# Mutations in a nanobody against 4-phosphopantetheinyl transferase

The target was 4-phosphopantetheinyl transferase from Actinomycetes.

Target sequence: MGVSSARRPENSLITVIMRAGSLVPVDETTCQVWWAAPGLARSWHEELLTPAESDRMIRFRRQEDRNRLVVGNALLRLTVAQALGCPVEQVDIGRSCPDCQKPHGKPTVVGHDLHVSVSHSGNRIAVAITRVAEVGVDVEQVDPRTPIAELLANVLSPGEAAEDMDFHTRWARKEAVLKATGLGLRTRMSKLTLGPTGLVAFTGRPDLVGSCSLHDLKPGPGYAAAVAVLTDQPVTVAEHDGSWLLDRGDDA

Starting nanobody, numbered sequentially along the chain: DVQLVESGGGLVQPGGSLRLSCAASGRTLSTRATGWFRQAPGKAREFVVAISTDGSILDAVSLEGRFTISRDNAKNTVYLQINSLRPEDTAVYYCASSESSSSYAFLVPQLYDYWGQGTLVTVSS

Predicted complex (target, then binder):
């Protein structure tokens, strides 16, 4: 179907700033986490997708899956544009996967020293963005069917006891670390040992102990979420509601 | 409306290789966890290998890396490559997909909601 898209004249930083009233800067000590929900999807968000992302969206059979893809990619681009102080049209997101050579790997901001990570589960979408170091974010909806006892065999390290940490909290923290490192495809979670305040051991990567700043997030009831930044320096984590970035006031 | 259809099973010699396919309709496999399970006669269904939505892979340690999963999103198909086949690999192999959006769903069969009919692999003794 050859439908012409009526693009808005500009999705520039100036347009974003004017609607929001102020820029939210990403300094050298802060990691921002931006929250949204799939229900915030609007038609203009689809216009931000690459042709490849649009092709993926069209093939999804479920509206909620389409909404997650659309809002997740829109939020990512809008937070990057806000952070760079540039029009959203100038945001270039790379997704090369080193393991399968397909365009679905950890997102990168092409041409900039700006680190990002995206996660979604259920009715939550999270985008982490920072200039500090590599970052990983994870959000997990608590599924009441979760067979915790069976999962623990794949998750616990020898130095961990199940009762020391809620399962979903432990999972989200370990996922955040693995996503930050880019090792997730091949690394078992049982190689990571978490203590009360962070990463205590990582078999094969002892260099990350003391170089991983790990923080719980506040995703709301029924969820667990965490962010990891691969640095030995203090990191301030700031959580933001992304709904205003997704709401241009243009009711298309 | 979700259907998973396995194919590629058959009779093979010990030490051989086999590639199984799982074609999906009614669902895009890349949006949910997908996995391979097997059930030998008289035994419980056992986990073989799975792939998460972000491409993370977990395989059963007891299978010594002989089982490899891959996904072709354009064909909406998941594959199981089985190498160095042994008589104890004789089983019905099932493809399964989860409804859960949780990233841990790929680890446990209890969170898989849709299952194929299975394809039989027989390794001659």

All structures and effects described here were predicted by a model, and none was tested experimentally.

## L107I

The CDR3 mutation L107I was predicted to be deleterious and was dropped. Leu107 had packed against target Leu151 and Trp171, whereas isoleucine reached only Leu151, and binder Val108 and Leu111 also lost some packing. Branching nearer the backbone probably made it harder to span both target residues.

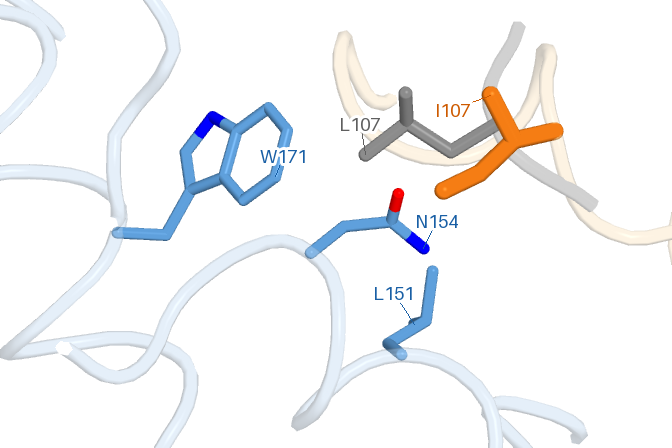
L107I, with the old side chain in gray, the new one in orange, and target Leu151, Asn154 and Trp171 in blue. Here and below, any dashes link polar atoms that lie close in one sampled model; only those that persist from model to model count as bonds in the text.

## L107M

At the same position, L107M was predicted to be beneficial, and this variant became the parent. Methionine kept target Leu151 and Trp171 and added Asn154, suggesting that a longer, flexible hydrophobic chain fitted better. Elsewhere, the backbone of binder Asp54 gained a hydrogen bond to target His104, while binder Thr28 lost its contacts.

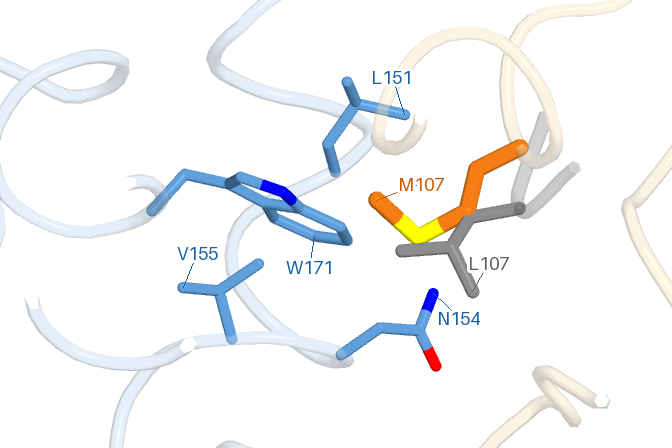
L107M beside target Leu151, Asn154, Val155 and Trp171.

## L111F

The predicted effect of L111F, in CDR3, was positive, and it was carried forward. In the parent, Leu111 had rested on target Asp143 alone; phenylalanine also covered Arg145 and Thr146. Its broad ring probably offered more packing surface to this polar loop.

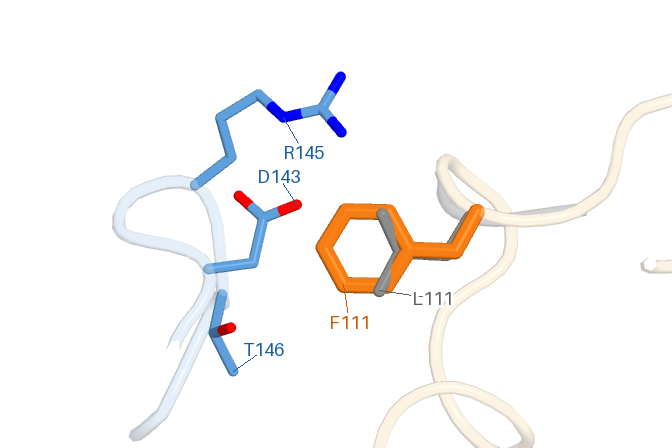
L111F with target Asp143, Arg145 and Thr146.

## S102G

S102G, in CDR3, had a negative predicted effect and was not kept. Ser102 had hydrogen-bonded to target Ser121 and the backbone of Gln141, but glycine made no lasting contact. Binder Ser101 and Ser103 lost hydrogen bonds too, so the added flexibility may have loosened the whole segment.

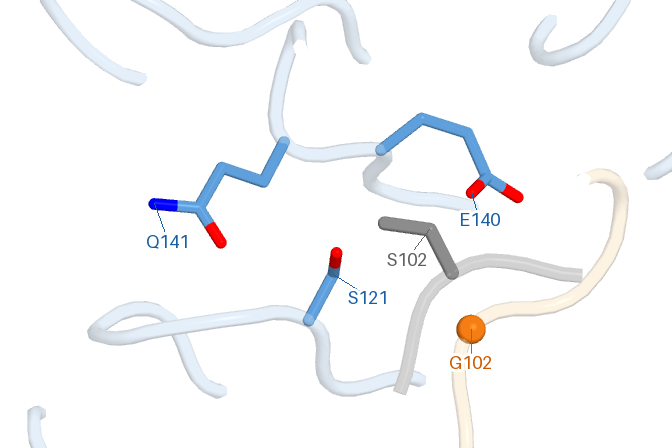
S102G near target Ser121, Glu140 and Gln141.

## L58E

In CDR2, L58E was predicted to be strongly deleterious, and the parent stayed. Leu58 had leaned on target Trp171, while the variant could not be placed reliably on the target. Putting a carboxylate against an aromatic surface was a plausible cause, since charged groups are costly to remove from water.

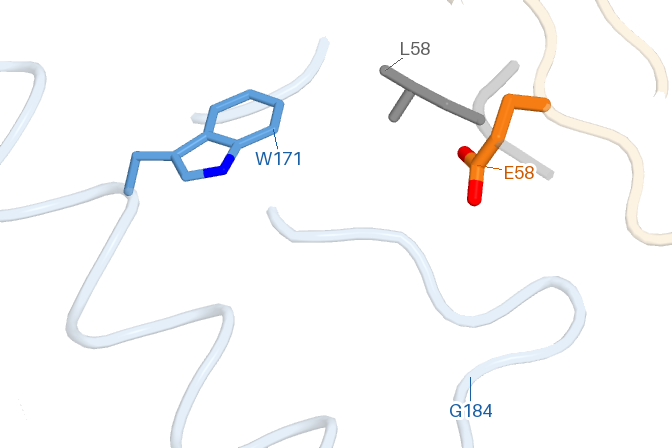
L58E with target Trp171 and Gly184.

## Y104S

The CDR3 variant Y104S was predicted to be deleterious and was set aside. Tyr104 had nestled among target Glu140, Gln141, Thr146, Phe167, His168 and Trp171, hydrogen-bonding to His168 and the backbones of Gln141 and Asp143. With serine the nanobody shifted, and Ser104 met target Trp171, Glu175 and Met189. New hydrogen bonds to Glu175 apparently did not compensate for the vacated pocket.

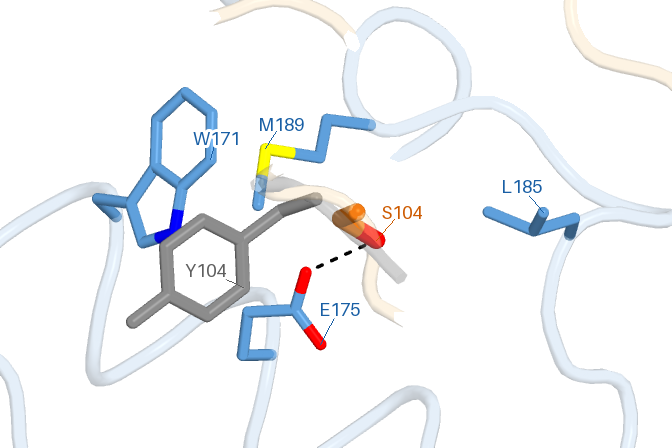
Y104S, with the old binder laid onto the new pose, near target Trp171, Glu175, Leu185 and Met189.

## V108W

For V108W, also in CDR3, the predicted effect was strongly negative, so valine remained. Val108 had sat against target Pro147 and Leu151; with tryptophan, no dependable binding arrangement emerged. The indole was probably too bulky for this hydrophobic patch.

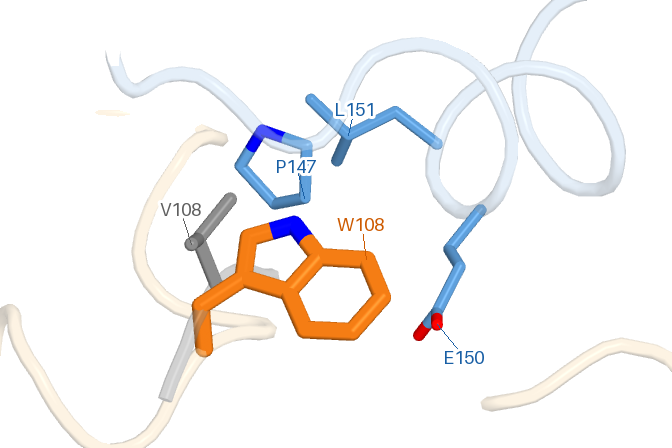
V108W beside target Pro147, Glu150 and Leu151.

## S103L

S103L, in CDR3, was predicted to be highly deleterious and was discarded. Ser103 had hydrogen-bonded to target Glu140 and Trp171, and the variant's position on the target was uncertain. Leucine has no hydroxyl and likely crowded this polar site.

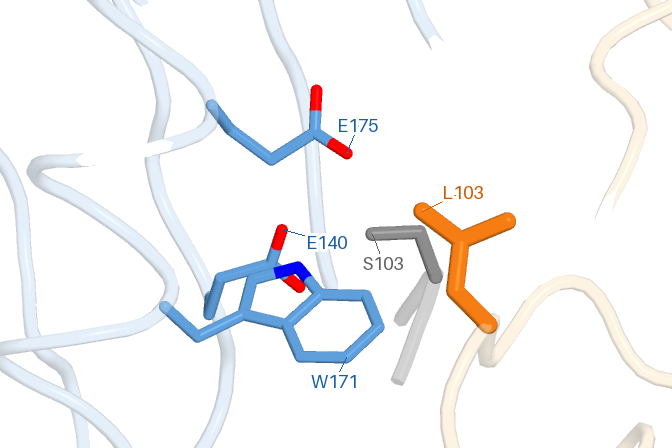
S103L among target Glu140, Trp171 and Glu175.

## E99D

Shortening a CDR3 side chain through E99D was predicted to be neutral, leaving the parent unchanged. Aspartate preserved the packing and salt bridge with target Arg62. It also avoided glutamate's close approach to the similarly charged target Asp65, without evident benefit.

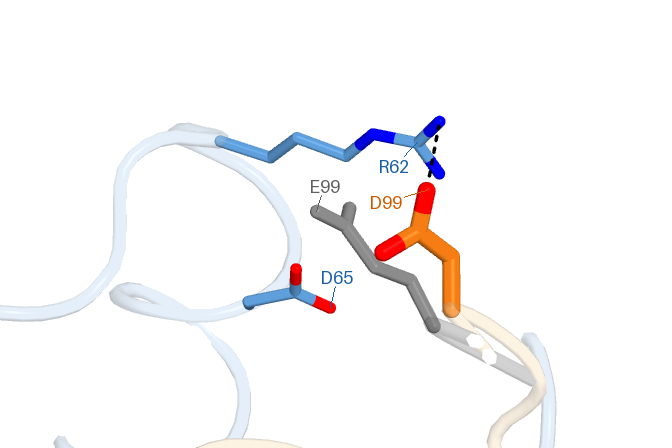
E99D with target Arg62 and Asp65.

## I57T

The CDR2 mutation I57T had essentially no predicted effect and was not adopted. Ile57 had formed a backbone-to-backbone hydrogen bond with target Leu185, whereas threonine only grazed Leu185 and Arg186. Neither that bond nor the larger side chain appeared essential.

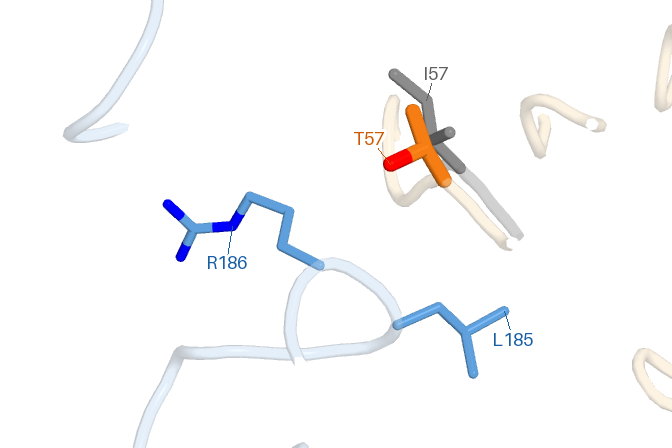
I57T near target Leu185 and Arg186.

## Y104L

Y104L, in CDR3, had a strongly negative predicted effect, and tyrosine was retained. No trustworthy complex was obtained, so leucine's contacts were unknown. Together with Y104S, this suggested that the pocket around target Phe167, His168 and Trp171 favored an aromatic ring bearing a hydroxyl over either aliphatic bulk or a small polar group.

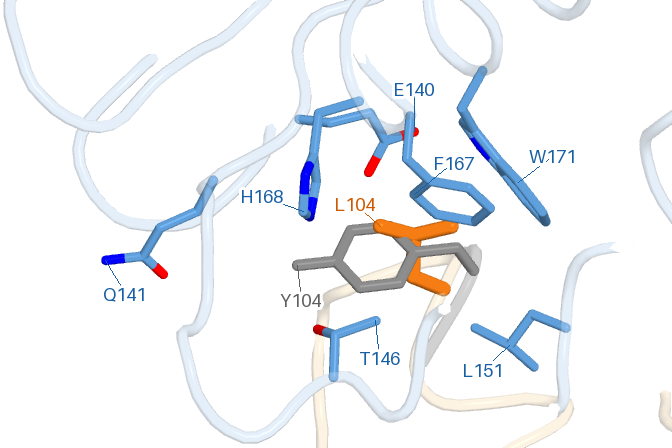
Y104L amid target Glu140, Gln141, Thr146, Leu151, Phe167, His168 and Trp171.

## D54F

D54F, in CDR2, was predicted to be strongly deleterious and was dropped. The hydrogen bond from the Asp54 backbone to target His104 disappeared, and phenylalanine lay against target Arg56 instead. The ring may have displaced the loop, although these contacts did not fully explain so large an effect.

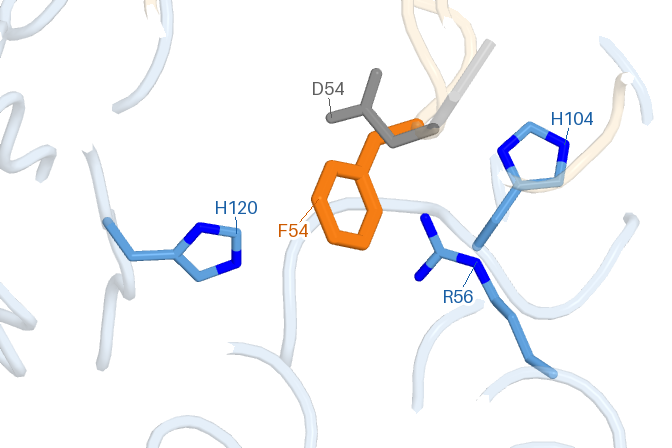
D54F with target Arg56, His104 and His120.

## S101T

The CDR3 mutation S101T was predicted to be beneficial and joined L107M and L111F in the parent. Like serine, threonine packed against target Ser121 and hydrogen-bonded to the Gly122 backbone, but its own backbone now also bonded to Ser121. The extra methyl group may have steadied the loop. Binder Tyr104 meanwhile lost its hydrogen bond to target His168.

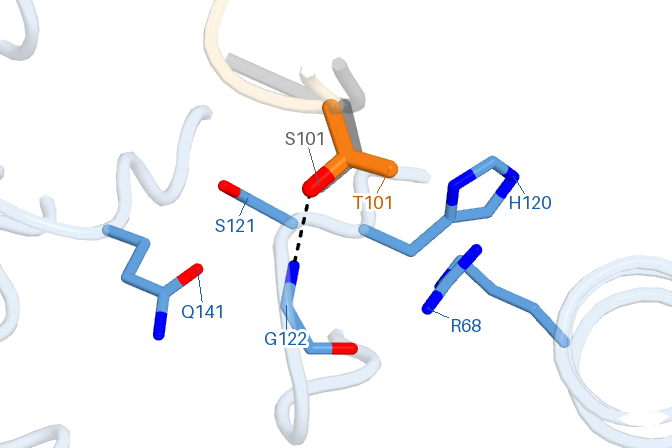
S101T beside target Arg68, His120, Ser121, Gly122 and Gln141.

## F111L

Restoring the original CDR3 leucine through F111L had a strongly negative predicted effect, so phenylalanine stayed. Leucine touched target Arg145 but no longer Asp143 or Thr146, and binder Asp54 and Gln110 lost hydrogen bonds. This supported a role for the ring's wider coverage. The bond from binder Tyr104 to target His168 returned without rescuing the variant.

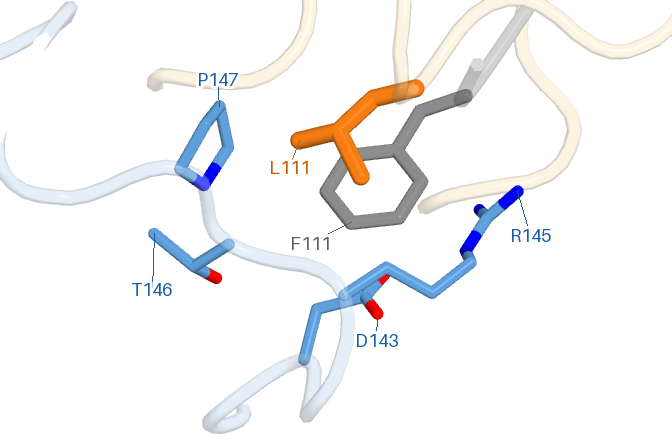
F111L with target Asp143, Arg145, Thr146 and Pro147.

## R32K

In CDR1, R32K was predicted to be neutral and was not carried forward. Lysine maintained the salt bridge to target Asp65 without arginine's proximity to the positively charged target Arg62. Binder Glu99, however, now lay near Asp65, so one repulsion may have replaced another.

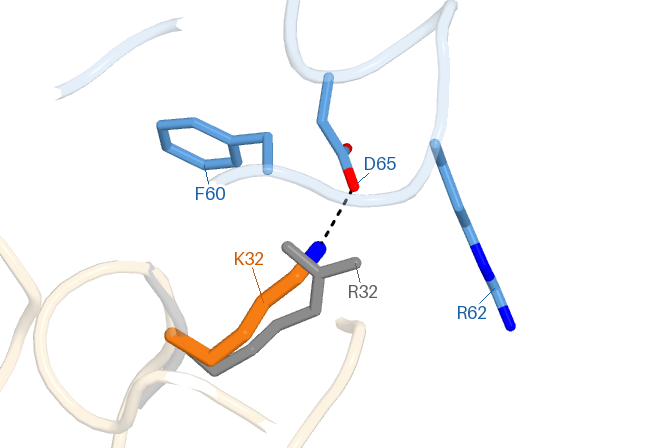
R32K near target Phe60, Arg62 and Asp65.

## L58I

The predicted effect of L58I, in CDR2, was negligible, and the parent was kept. Both isomers packed against target Trp171. Set beside L58E, this suggested that hydrophobic character mattered more here than exact shape.

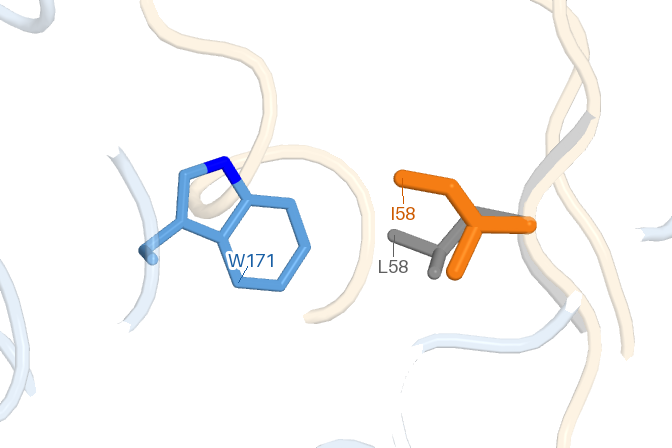
L58I beside target Trp171.

## E99D with Thr101 present

Repeated on the parent carrying Thr101, E99D was again predicted to be neutral and was not adopted. This time aspartate touched target Arg62 without forming glutamate's salt bridge, which implied that the bridge contributed little.

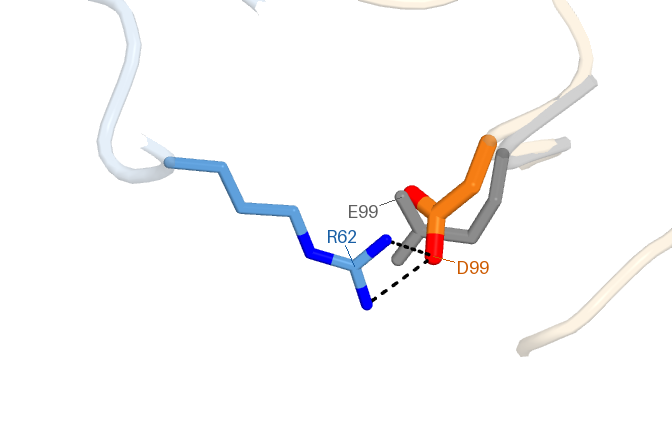
E99D with target Arg62.

## The final design and what the predictions favored

The best design carried S101T, L107M and L111F, all in CDR3. Relative to the starting nanobody, their combined predicted effect was strongly positive, and the interface was modelled with confidence.

Final sequence: DVQLVESGGGLVQPGGSLRLSCAASGRTLSTRATGWFRQAPGKAREFVVAISTDGSILDAVSLEGRFTISRDNAKNTVYLQINSLRPEDTAVYYCASSESTSSYAFMVPQFYDYWGQGTLVTVSS

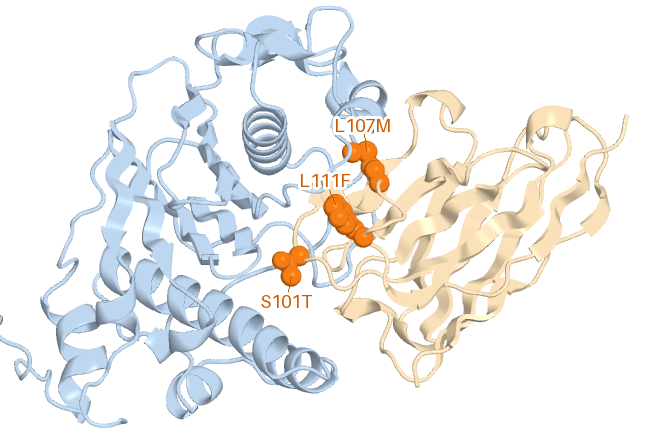
The final complex, with the target in pale blue, the nanobody in pale orange, and the S101T, L107M and L111F side chains as orange spheres.

The predictions favored an interface carried mainly by CDR3. Small hydroxyl-bearing residues at binder positions 101 to 103, with threonine at 101, supplied hydrogen bonds around target Ser121, Gly122, Glu140 and Gln141, while binder Tyr104 filled the adjacent pocket. Further along the binder, the preferences were flexible methionine at 107 across target Leu151, Asn154 and Trp171, compact valine at 108, and phenylalanine at 111 against the target loop from Asp143 to Thr146.

In CDR2, the models favored keeping Asp54 and an aliphatic residue at 58 against target Trp171. Conservative mutations at binder positions 32, 57 and 99 made little difference. The changes predicted to be worth avoiding were bulky hydrophobic replacements at 54, 103 or 108, negative charge at 58, glycine at 102, isoleucine at 107, and loss of the aromatic ring at 104 or 111.